The target is a BON domain-containing protein from Arthrobacter.

Target sequence: MTMSVDDHSAGAEGGRTAADPDSLEDLLRHAVRRAADCARLDLTVSEGVVVLSGVALRPEDKSRAGFACWCDPGVRAVYNNLTISPGPS

Starting binder sequence: PSKEEELRALEKLLELARRNRERLERGEITAEEALREIREKAAEYAEYELVRRFLLFIEFEEKGGVSAKEILDEGENFIEGFIIILAQ

Modelled complex:
Amino acid sequence: MTMSVDDHSAGAEGGRTAADPDSLEDLLRHAVRRAADCARLDLTVSEGVVVLSGVALRPEDKSRAGFACWCDPGVRAVYNNLTISPGPS
Amino acid sequence: PSKEEELRALEKLLELARRNRERLERGEITAEEALREIREKAAEYAEYELVRRFLLFIEFEEKGGVSAKEILDEGENFIEGFIIILAQ
């Protein structure tokens, strides 16, 4: 007679890490750096949605960063939150 | 599809965009007319992936409530950047 049943739960969630080996994200970061001058660039991608933040040097750099992402067929939307840093003073 | 043909299509779009910006500044057309011309010209080249991406950008911005004038300004920069990227 065994009353101890039990097994295990199927969840194996010990310590999910957020290390994403997302090659799309790295590819997009590379494309943005070729197209635009940014003092700081933060780029994340989730399910084809790209979020850009950081600091672009000129307004056209912000636009170029956005279109570099729009070029990629894996991209479904781009939220371009880059701010523009006025020229050095 | 040929990289050279896509580059040529993007260059023609850029020429139209620049000409329409001047016409808009002179009051010869409205921003909505200028954007319509750009979209119609881009549709002639919709066989090229970057042109389809440009059309998608326009649609995304319109759905977000962005004005035709701002879409034109951003679009000119996008076309310039597509040319730079493709030419590398």

All structures and binding effects here are computed estimates that experiments would have to confirm.

Candidate 1 changes Phe60 to Val in the binder's third helix, where the ring rests against the target's Trp70, Ala77 and Tyr79. Assessed for binding, the variant is predicted to hold the target far more strongly than the starting design, and it becomes the baseline. Valine still touches Trp70 and Tyr79 but not Ala77, and the binder's Leu50, Arg53 and Ile85 each shed a contact. Since the interface gains no contacts, a compact side chain may simply sit more comfortably here.

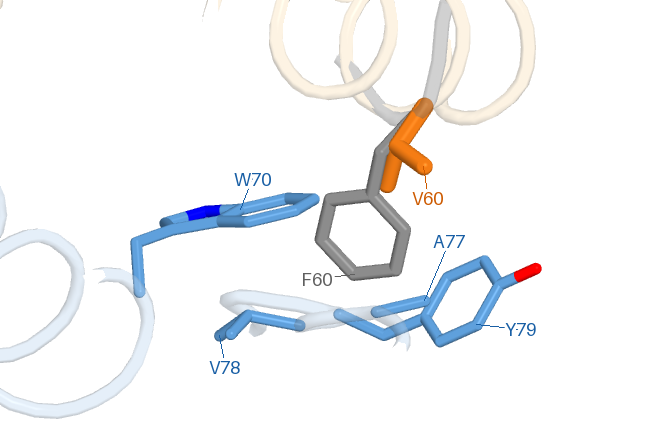
Phe60 to Val near target Trp70, Ala77, Val78 and Tyr79, with the old binder laid onto the new pose (old side chain gray, new one orange, target residues blue). Here and below, any dashes link polar atoms that lie close in one sampled model; some don't hold up in repeat predictions, and the text doesn't count them.

Candidate 2 changes Arg53 to Gln in helix 3. The arginine hydrogen-bonds to the target backbone at Trp70, Asp72, Pro73 and Val75. The computed effect is a probable large impairment, and the baseline stays. No reliable bound arrangement emerges. Backbone carbonyls at the end of a helix welcome a positive charge, which the shorter, neutral glutamine cannot supply.

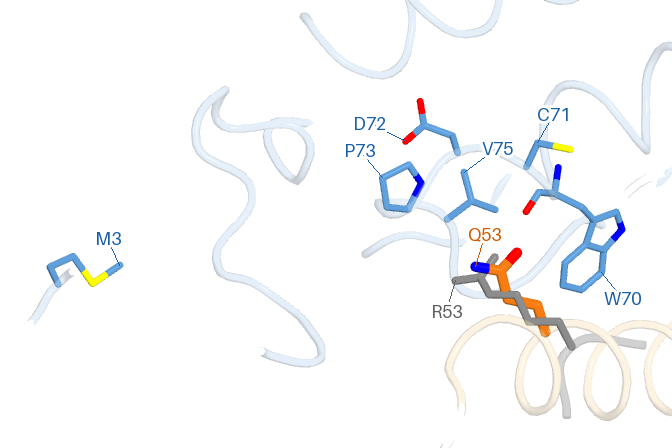
Arg53 to Gln, with target Trp70, Cys71, Asp72, Pro73 and Val75.

Candidate 3 changes Phe82 to Met in helix 4, replacing a ring that lies against the target's Phe67. The predicted annotation is strongly affinity-reducing, so the edit is dropped. Methionine touches the target's Cys71 instead, and the binder's Arg53 picks up target Pro73. Neither seems to make up for the lost pairing of aromatic rings.

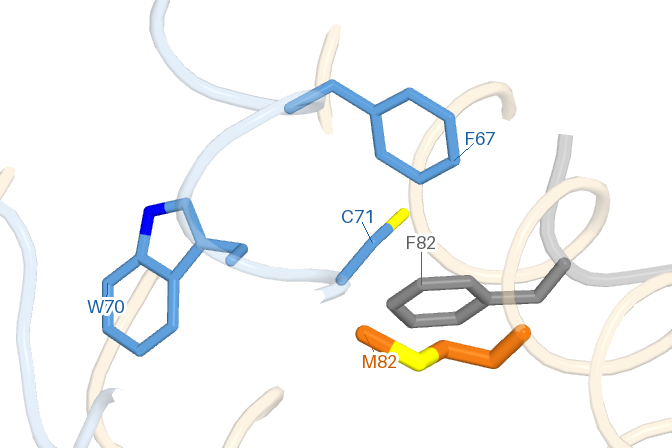
Phe82 to Met, with target Phe67, Trp70 and Cys71.

Candidate 4 changes Glu70 to Arg, at a helix 4 position with no consistent target contact. Put simply, the binder is expected to stick less tightly, and Glu70 stays. The arginine only grazes the target's Pro59 and Ser63. These contacts do not explain the loss, though the charge reversal may contribute.

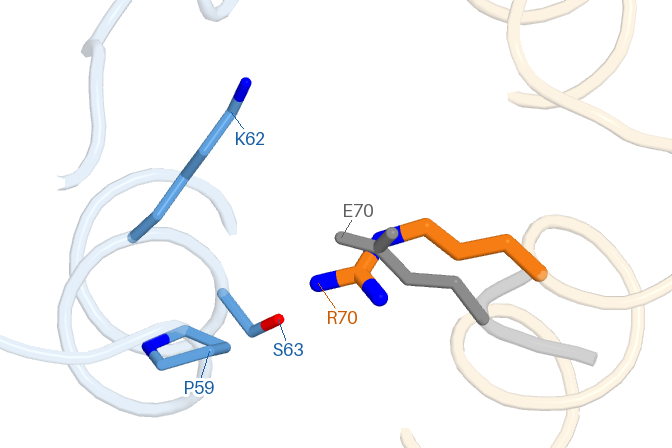
Glu70 to Arg, with target Pro59, Lys62 and Ser63.

Candidate 5 changes Phe78 to Leu in helix 4, where the ring meets the target's Phe67 and Trp70. The short version is that predicted binding is worse, and the baseline holds. Leucine keeps only Trp70, and the binder's Phe82 also loses Phe67, although its Arg53 and Leu56 gain contacts elsewhere. A flat ring probably fits this aromatic pair better than a branched chain.

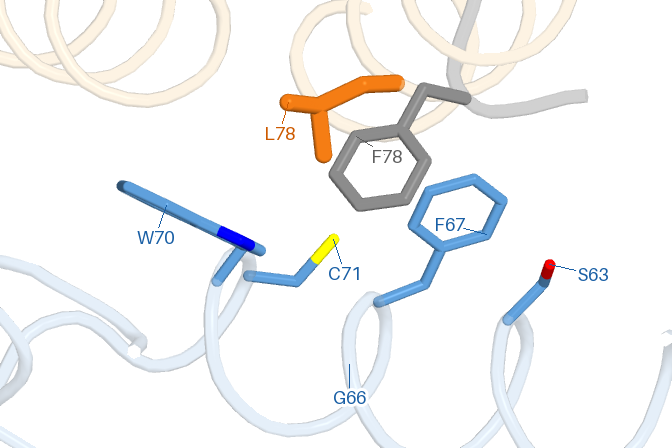
Phe78 to Leu, with target Ser63, Phe67 and Trp70.

Candidate 6 combines Glu61 to Asp in helix 3 with Glu74 to Tyr and Phe78 to Leu in helix 4. The glutamates brush the target's Asn80 and Ser63, respectively, while Phe78 contacts Phe67 and Trp70. This variant is modelled as binding much less strongly than the baseline and is set aside. Its placement on the target is uncertain. Leu78 is unfavorable alone, but the shares of the other edits cannot be separated.

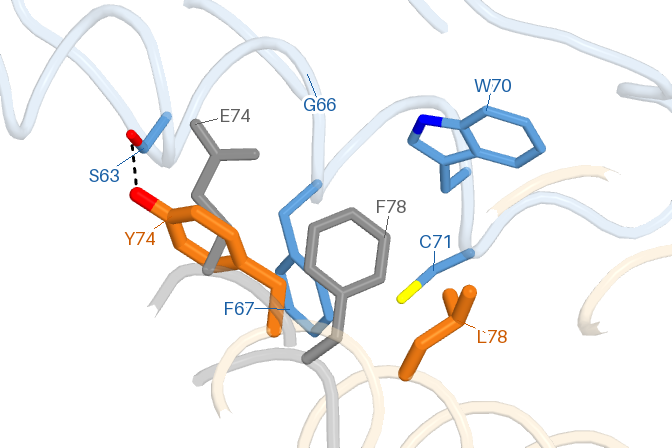
Phe78 to Leu and Glu74 to Tyr, with target Ser63, Phe67 and Trp70.

Candidate 7 brings together Glu49 to Leu, Arg53 to Tyr and Phe78 to Met. Glu49, in helix 3, has no regular partner, Arg53 bonds to the target backbone, and Phe78 meets the target's aromatic pair. The prediction is a probable severe impairment, and none is kept. The binder finds no dependable pose. Losing both the charge at 53 and the ring at 78 is a plausible cause, though no edit is isolated.

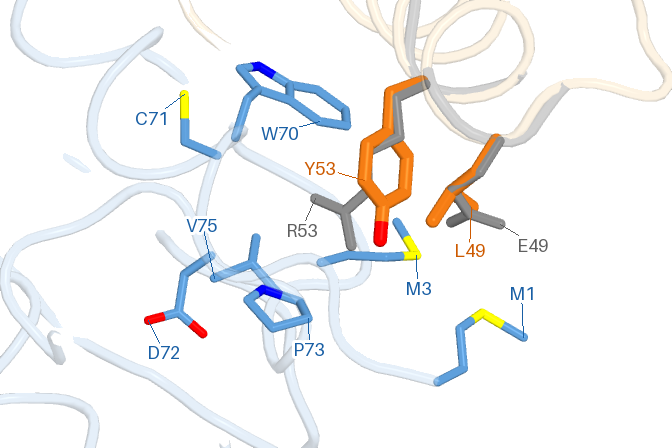
Arg53 to Tyr and Glu49 to Leu near target Trp70 through Pro73 and Val75, with the variant laid onto the earlier design's pose.

Candidate 8 changes Val60 to His, where valine touches the target's Trp70 and Tyr79. The computed annotation is sharply affinity-reducing, and valine stays. Histidine keeps both contacts and adds the target's Val78, including a hydrogen bond to its backbone. Extra contacts need not mean a better fit: both rings tried here fare worse than valine, suggesting limited room.

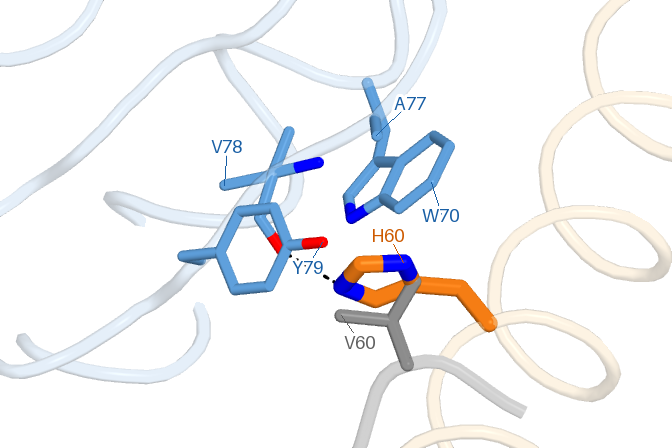
Val60 to His, with target Trp70, Ala77, Val78 and Tyr79.

Candidate 9 combines Glu49 to Leu, Arg53 to Asn and Phe82 to Tyr. Glu49 has no steady contact, Arg53 bonds to the target backbone from Trp70 to Val75, and Phe82 leans on target Phe67. In plain terms, the binder is predicted to stick far less tightly, so the baseline is unchanged. No convincing complex forms. Asparagine, like glutamine, is probably too short and lacks the charge, but the other edits may share the blame.

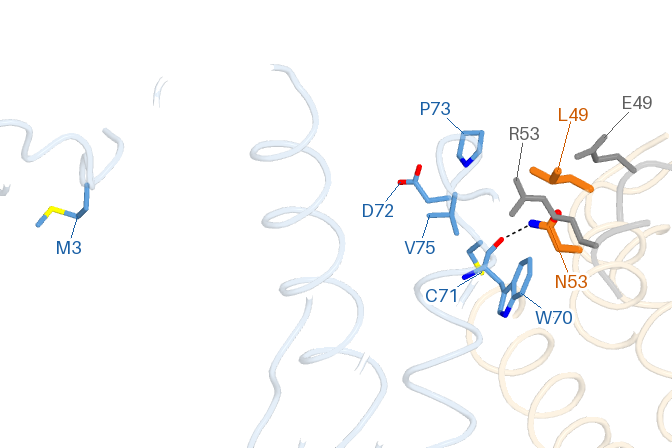
Arg53 to Asn and Glu49 to Leu, with target Trp70 through Pro73 and Val75.

Candidate 10 changes Asn77 to Met in helix 4. The asparagine hydrogen-bonds to the target's Ser63 in the starting design but has no lasting contact in the baseline. In short, predicted binding is much better, and this becomes the baseline, carrying Val60 and Met77. Methionine settles against Ser63. Its flexible, nonpolar chain likely covers this part of the target helix without needing precise hydrogen-bond geometry.

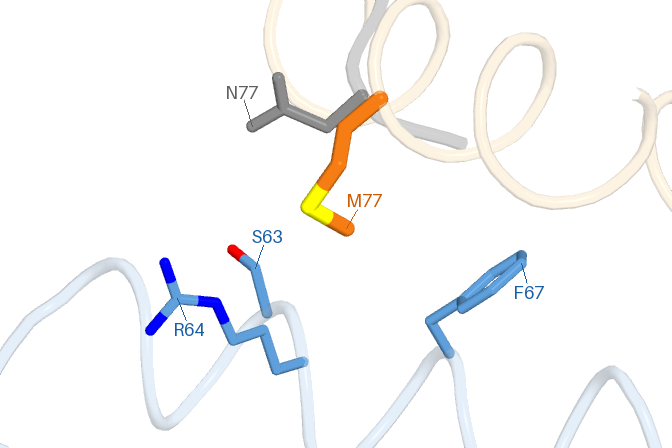
Asn77 to Met, with target Ser63, Arg64 and Phe67.

Candidate 11 changes Phe82 to Tyr alone. In the current baseline this ring touches the target's Phe67 and Cys71. The variant is computed to bind far less strongly than the baseline, and Phe82 remains. Tyrosine keeps Phe67 but loses Cys71, perhaps because its hydroxyl is hard to accommodate on a nonpolar patch.

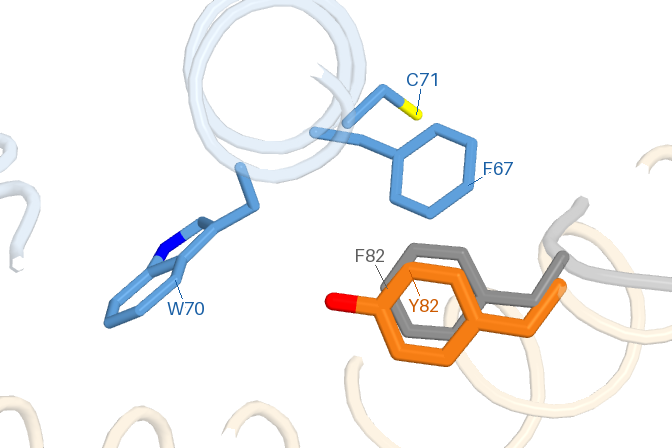
Phe82 to Tyr, with target Phe67, Trp70 and Cys71.

Candidate 12 combines Lys41 to Leu, Arg53 to Lys and Phe78 to His. Lys41, in helix 2, makes no steady target contact. Arg53 now bonds to the target backbone at Trp70, Asp72 and Val75, and Phe78 touches Phe67 and Trp70. The modelled effect is a probable improvement, and all three edits enter the baseline. Lys53 preserves those bonds and also lies against Trp70, His78 keeps both aromatic partners, and Leu41 remains without a partner. The charge and the flat ring both survive, but no single edit can be credited with the gain.

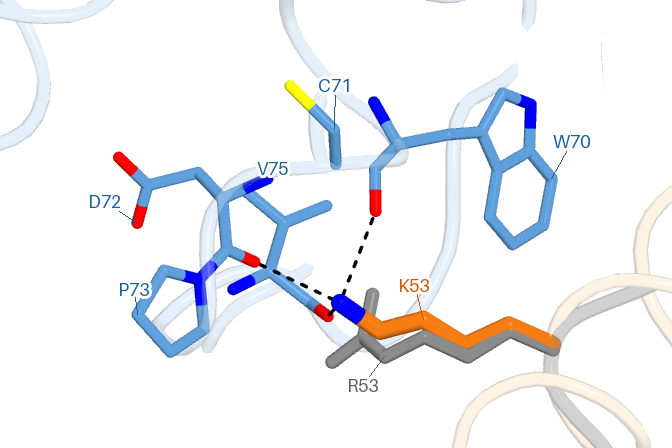
Arg53 to Lys near target Trp70 through Pro73 and Val75, with the old binder laid onto the new pose.

Candidate 13 changes Glu49 to Tyr, replacing a side chain with no stable hold on the target. The edit is annotated as strongly affinity-reducing in the prediction and is discarded. Tyrosine just skims the target's Cys71 and Pro73. The binder's Leu50, Val60 and His78 gain contacts, but Glu74 loses target Ser63, Met77 loses Phe67 and His78 loses Trp70. The bulky ring may shift the binder and unseat helix 4.

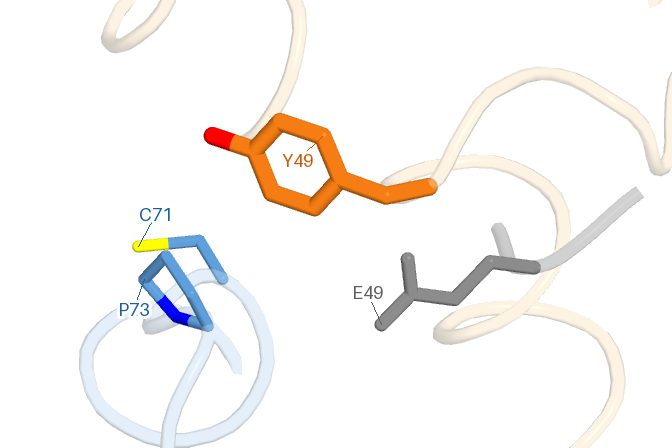
Glu49 to Tyr, with target Cys71 and Pro73.

Candidate 14 joins Glu49 to Tyr with Asp73 to Phe and Gly81 to Leu, the latter two in helix 4. Of the old residues only Gly81 reaches the target, faintly, at Phe67. Simply put, the binder is expected to stick much less tightly, and the baseline stands. Tyr49 hydrogen-bonds to the target backbone at Pro73 and Val75, Leu81 meets Phe67 and Cys71, and Phe73 finds no steady partner. The binder's Met77 loses target Ser63, so the added bulk may disturb the existing fit.

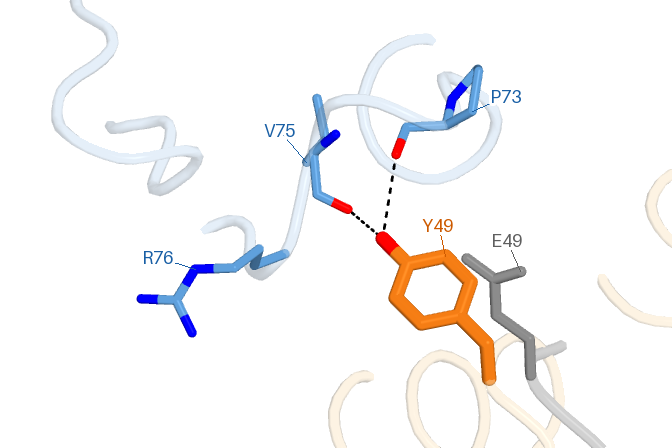
Glu49 to Tyr, with target Pro73, Val75 and Arg76.

Candidate 15 isolates Gly81 to Leu, at the same light contact with the target's Phe67. The short version is a prediction of much worse binding, and glycine stays. Leucine presses on Phe67, while the binder's Glu74 loses target Ser63. Having no side chain probably lets glycine bring the two helices close, whereas leucine wedges them apart.

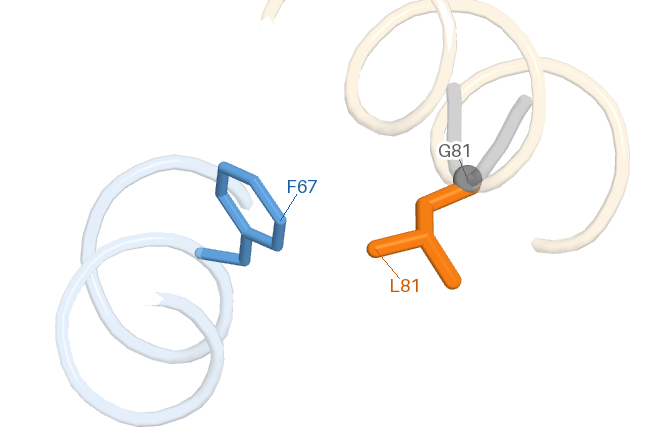
Gly81 to Leu, with target Phe67.

Candidate 16 changes Gln88 to Tyr at the binder's C-terminal tail. The glutamine hydrogen-bonds to the target's Arg34 in the starting design but has no persistent contact in the baseline. The variant is predicted to bind less strongly than the baseline and is not kept. Tyrosine has no persistent contact either, so the contacts leave this result unexplained.

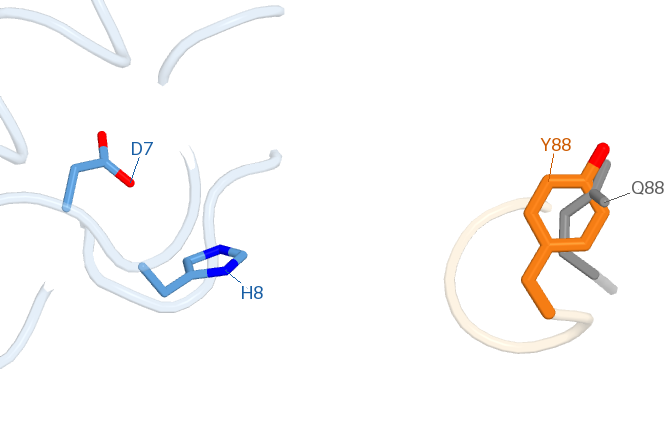
Gln88 to Tyr, with target Asp7 and His8.

Candidate 17 changes Lys53 to Tyr. The lysine lies against the target's Trp70 and bonds to the backbone of Trp70, Asp72 and Val75. The computed effect is a probable large impairment, and lysine is retained. No trustworthy pose results. A rigid, neutral ring presumably cannot replace a flexible cation that reaches several carbonyls at once.

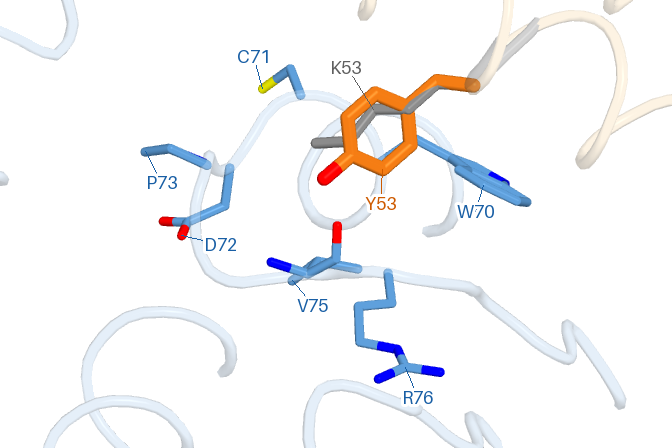
Lys53 to Tyr near target Trp70 through Pro73, Val75 and Arg76, with the variant laid onto the earlier design's pose.

Candidate 18 changes Glu74 to Asp, where the glutamate rests on the target's Ser63. The predicted annotation is roughly affinity-neutral, and the baseline keeps Glu74. Aspartate hydrogen-bonds to Ser63, apparently trading one modest interaction for another while preserving the charge.

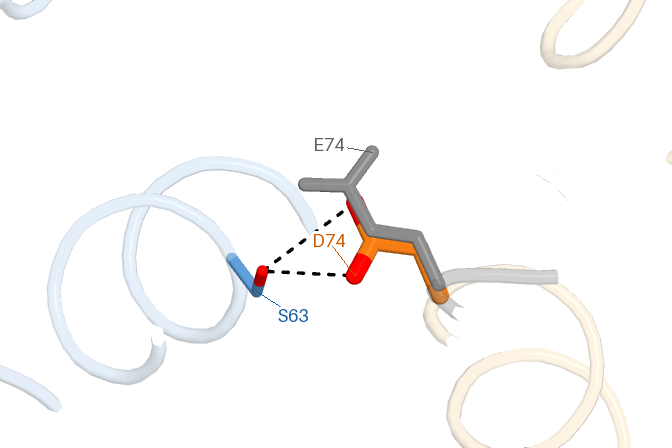
Glu74 to Asp, with target Ser63.

The best design overall is candidate 12, which carries Lys41 to Leu, Arg53 to Lys, Phe60 to Val, Asn77 to Met and Phe78 to His. Its interface is modelled with confidence, and its predicted binding is far better than that of the starting design.

Final binder sequence: PSKEEELRALEKLLELARRNRERLERGEITAEEALREIRELAAEYAEYELVRKFLLFIEVEEKGGVSAKEILDEGEMHIEGFIIILAQ

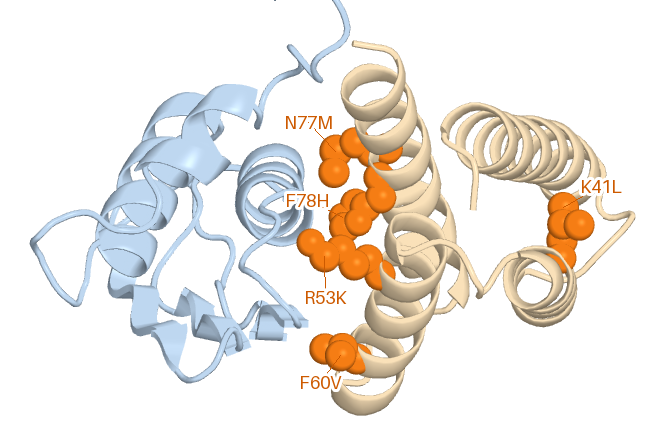
The whole final complex, with the target pale blue, the binder pale orange and side chains that differ from the start as orange spheres.

The predictions favor a binder whose third and fourth helices cover the target's Ser63, Phe67, Trp70 and Cys71 and extend to Tyr79. Binder position 53 calls for a long, positive side chain, lysine or arginine, to bond with the target backbone at Trp70, Asp72 and Val75. Every variant with a neutral residue there loses its defined pose. Position 60 favors compact valine against the target's Tyr79, while the binder's Leu56 and Phe57 rest on Trp70.

Along binder helix 4, the predictions favor methionine at 77 over the target's Ser63 and Phe67, and a flat ring at 78, histidine or phenylalanine, against Phe67 and Trp70. Phe82 and Ile85 cover the target's Phe67 and Cys71, glycine suits 81, and either acidic residue serves at 74. The predictions disfavor rings at 60, leucine at 78 or 81, methionine or tyrosine at 82, tyrosine at 49 or 88, and arginine at 70. On this surface, extra bulk often adds contacts while lowering predicted binding, so a close fit appears to matter more.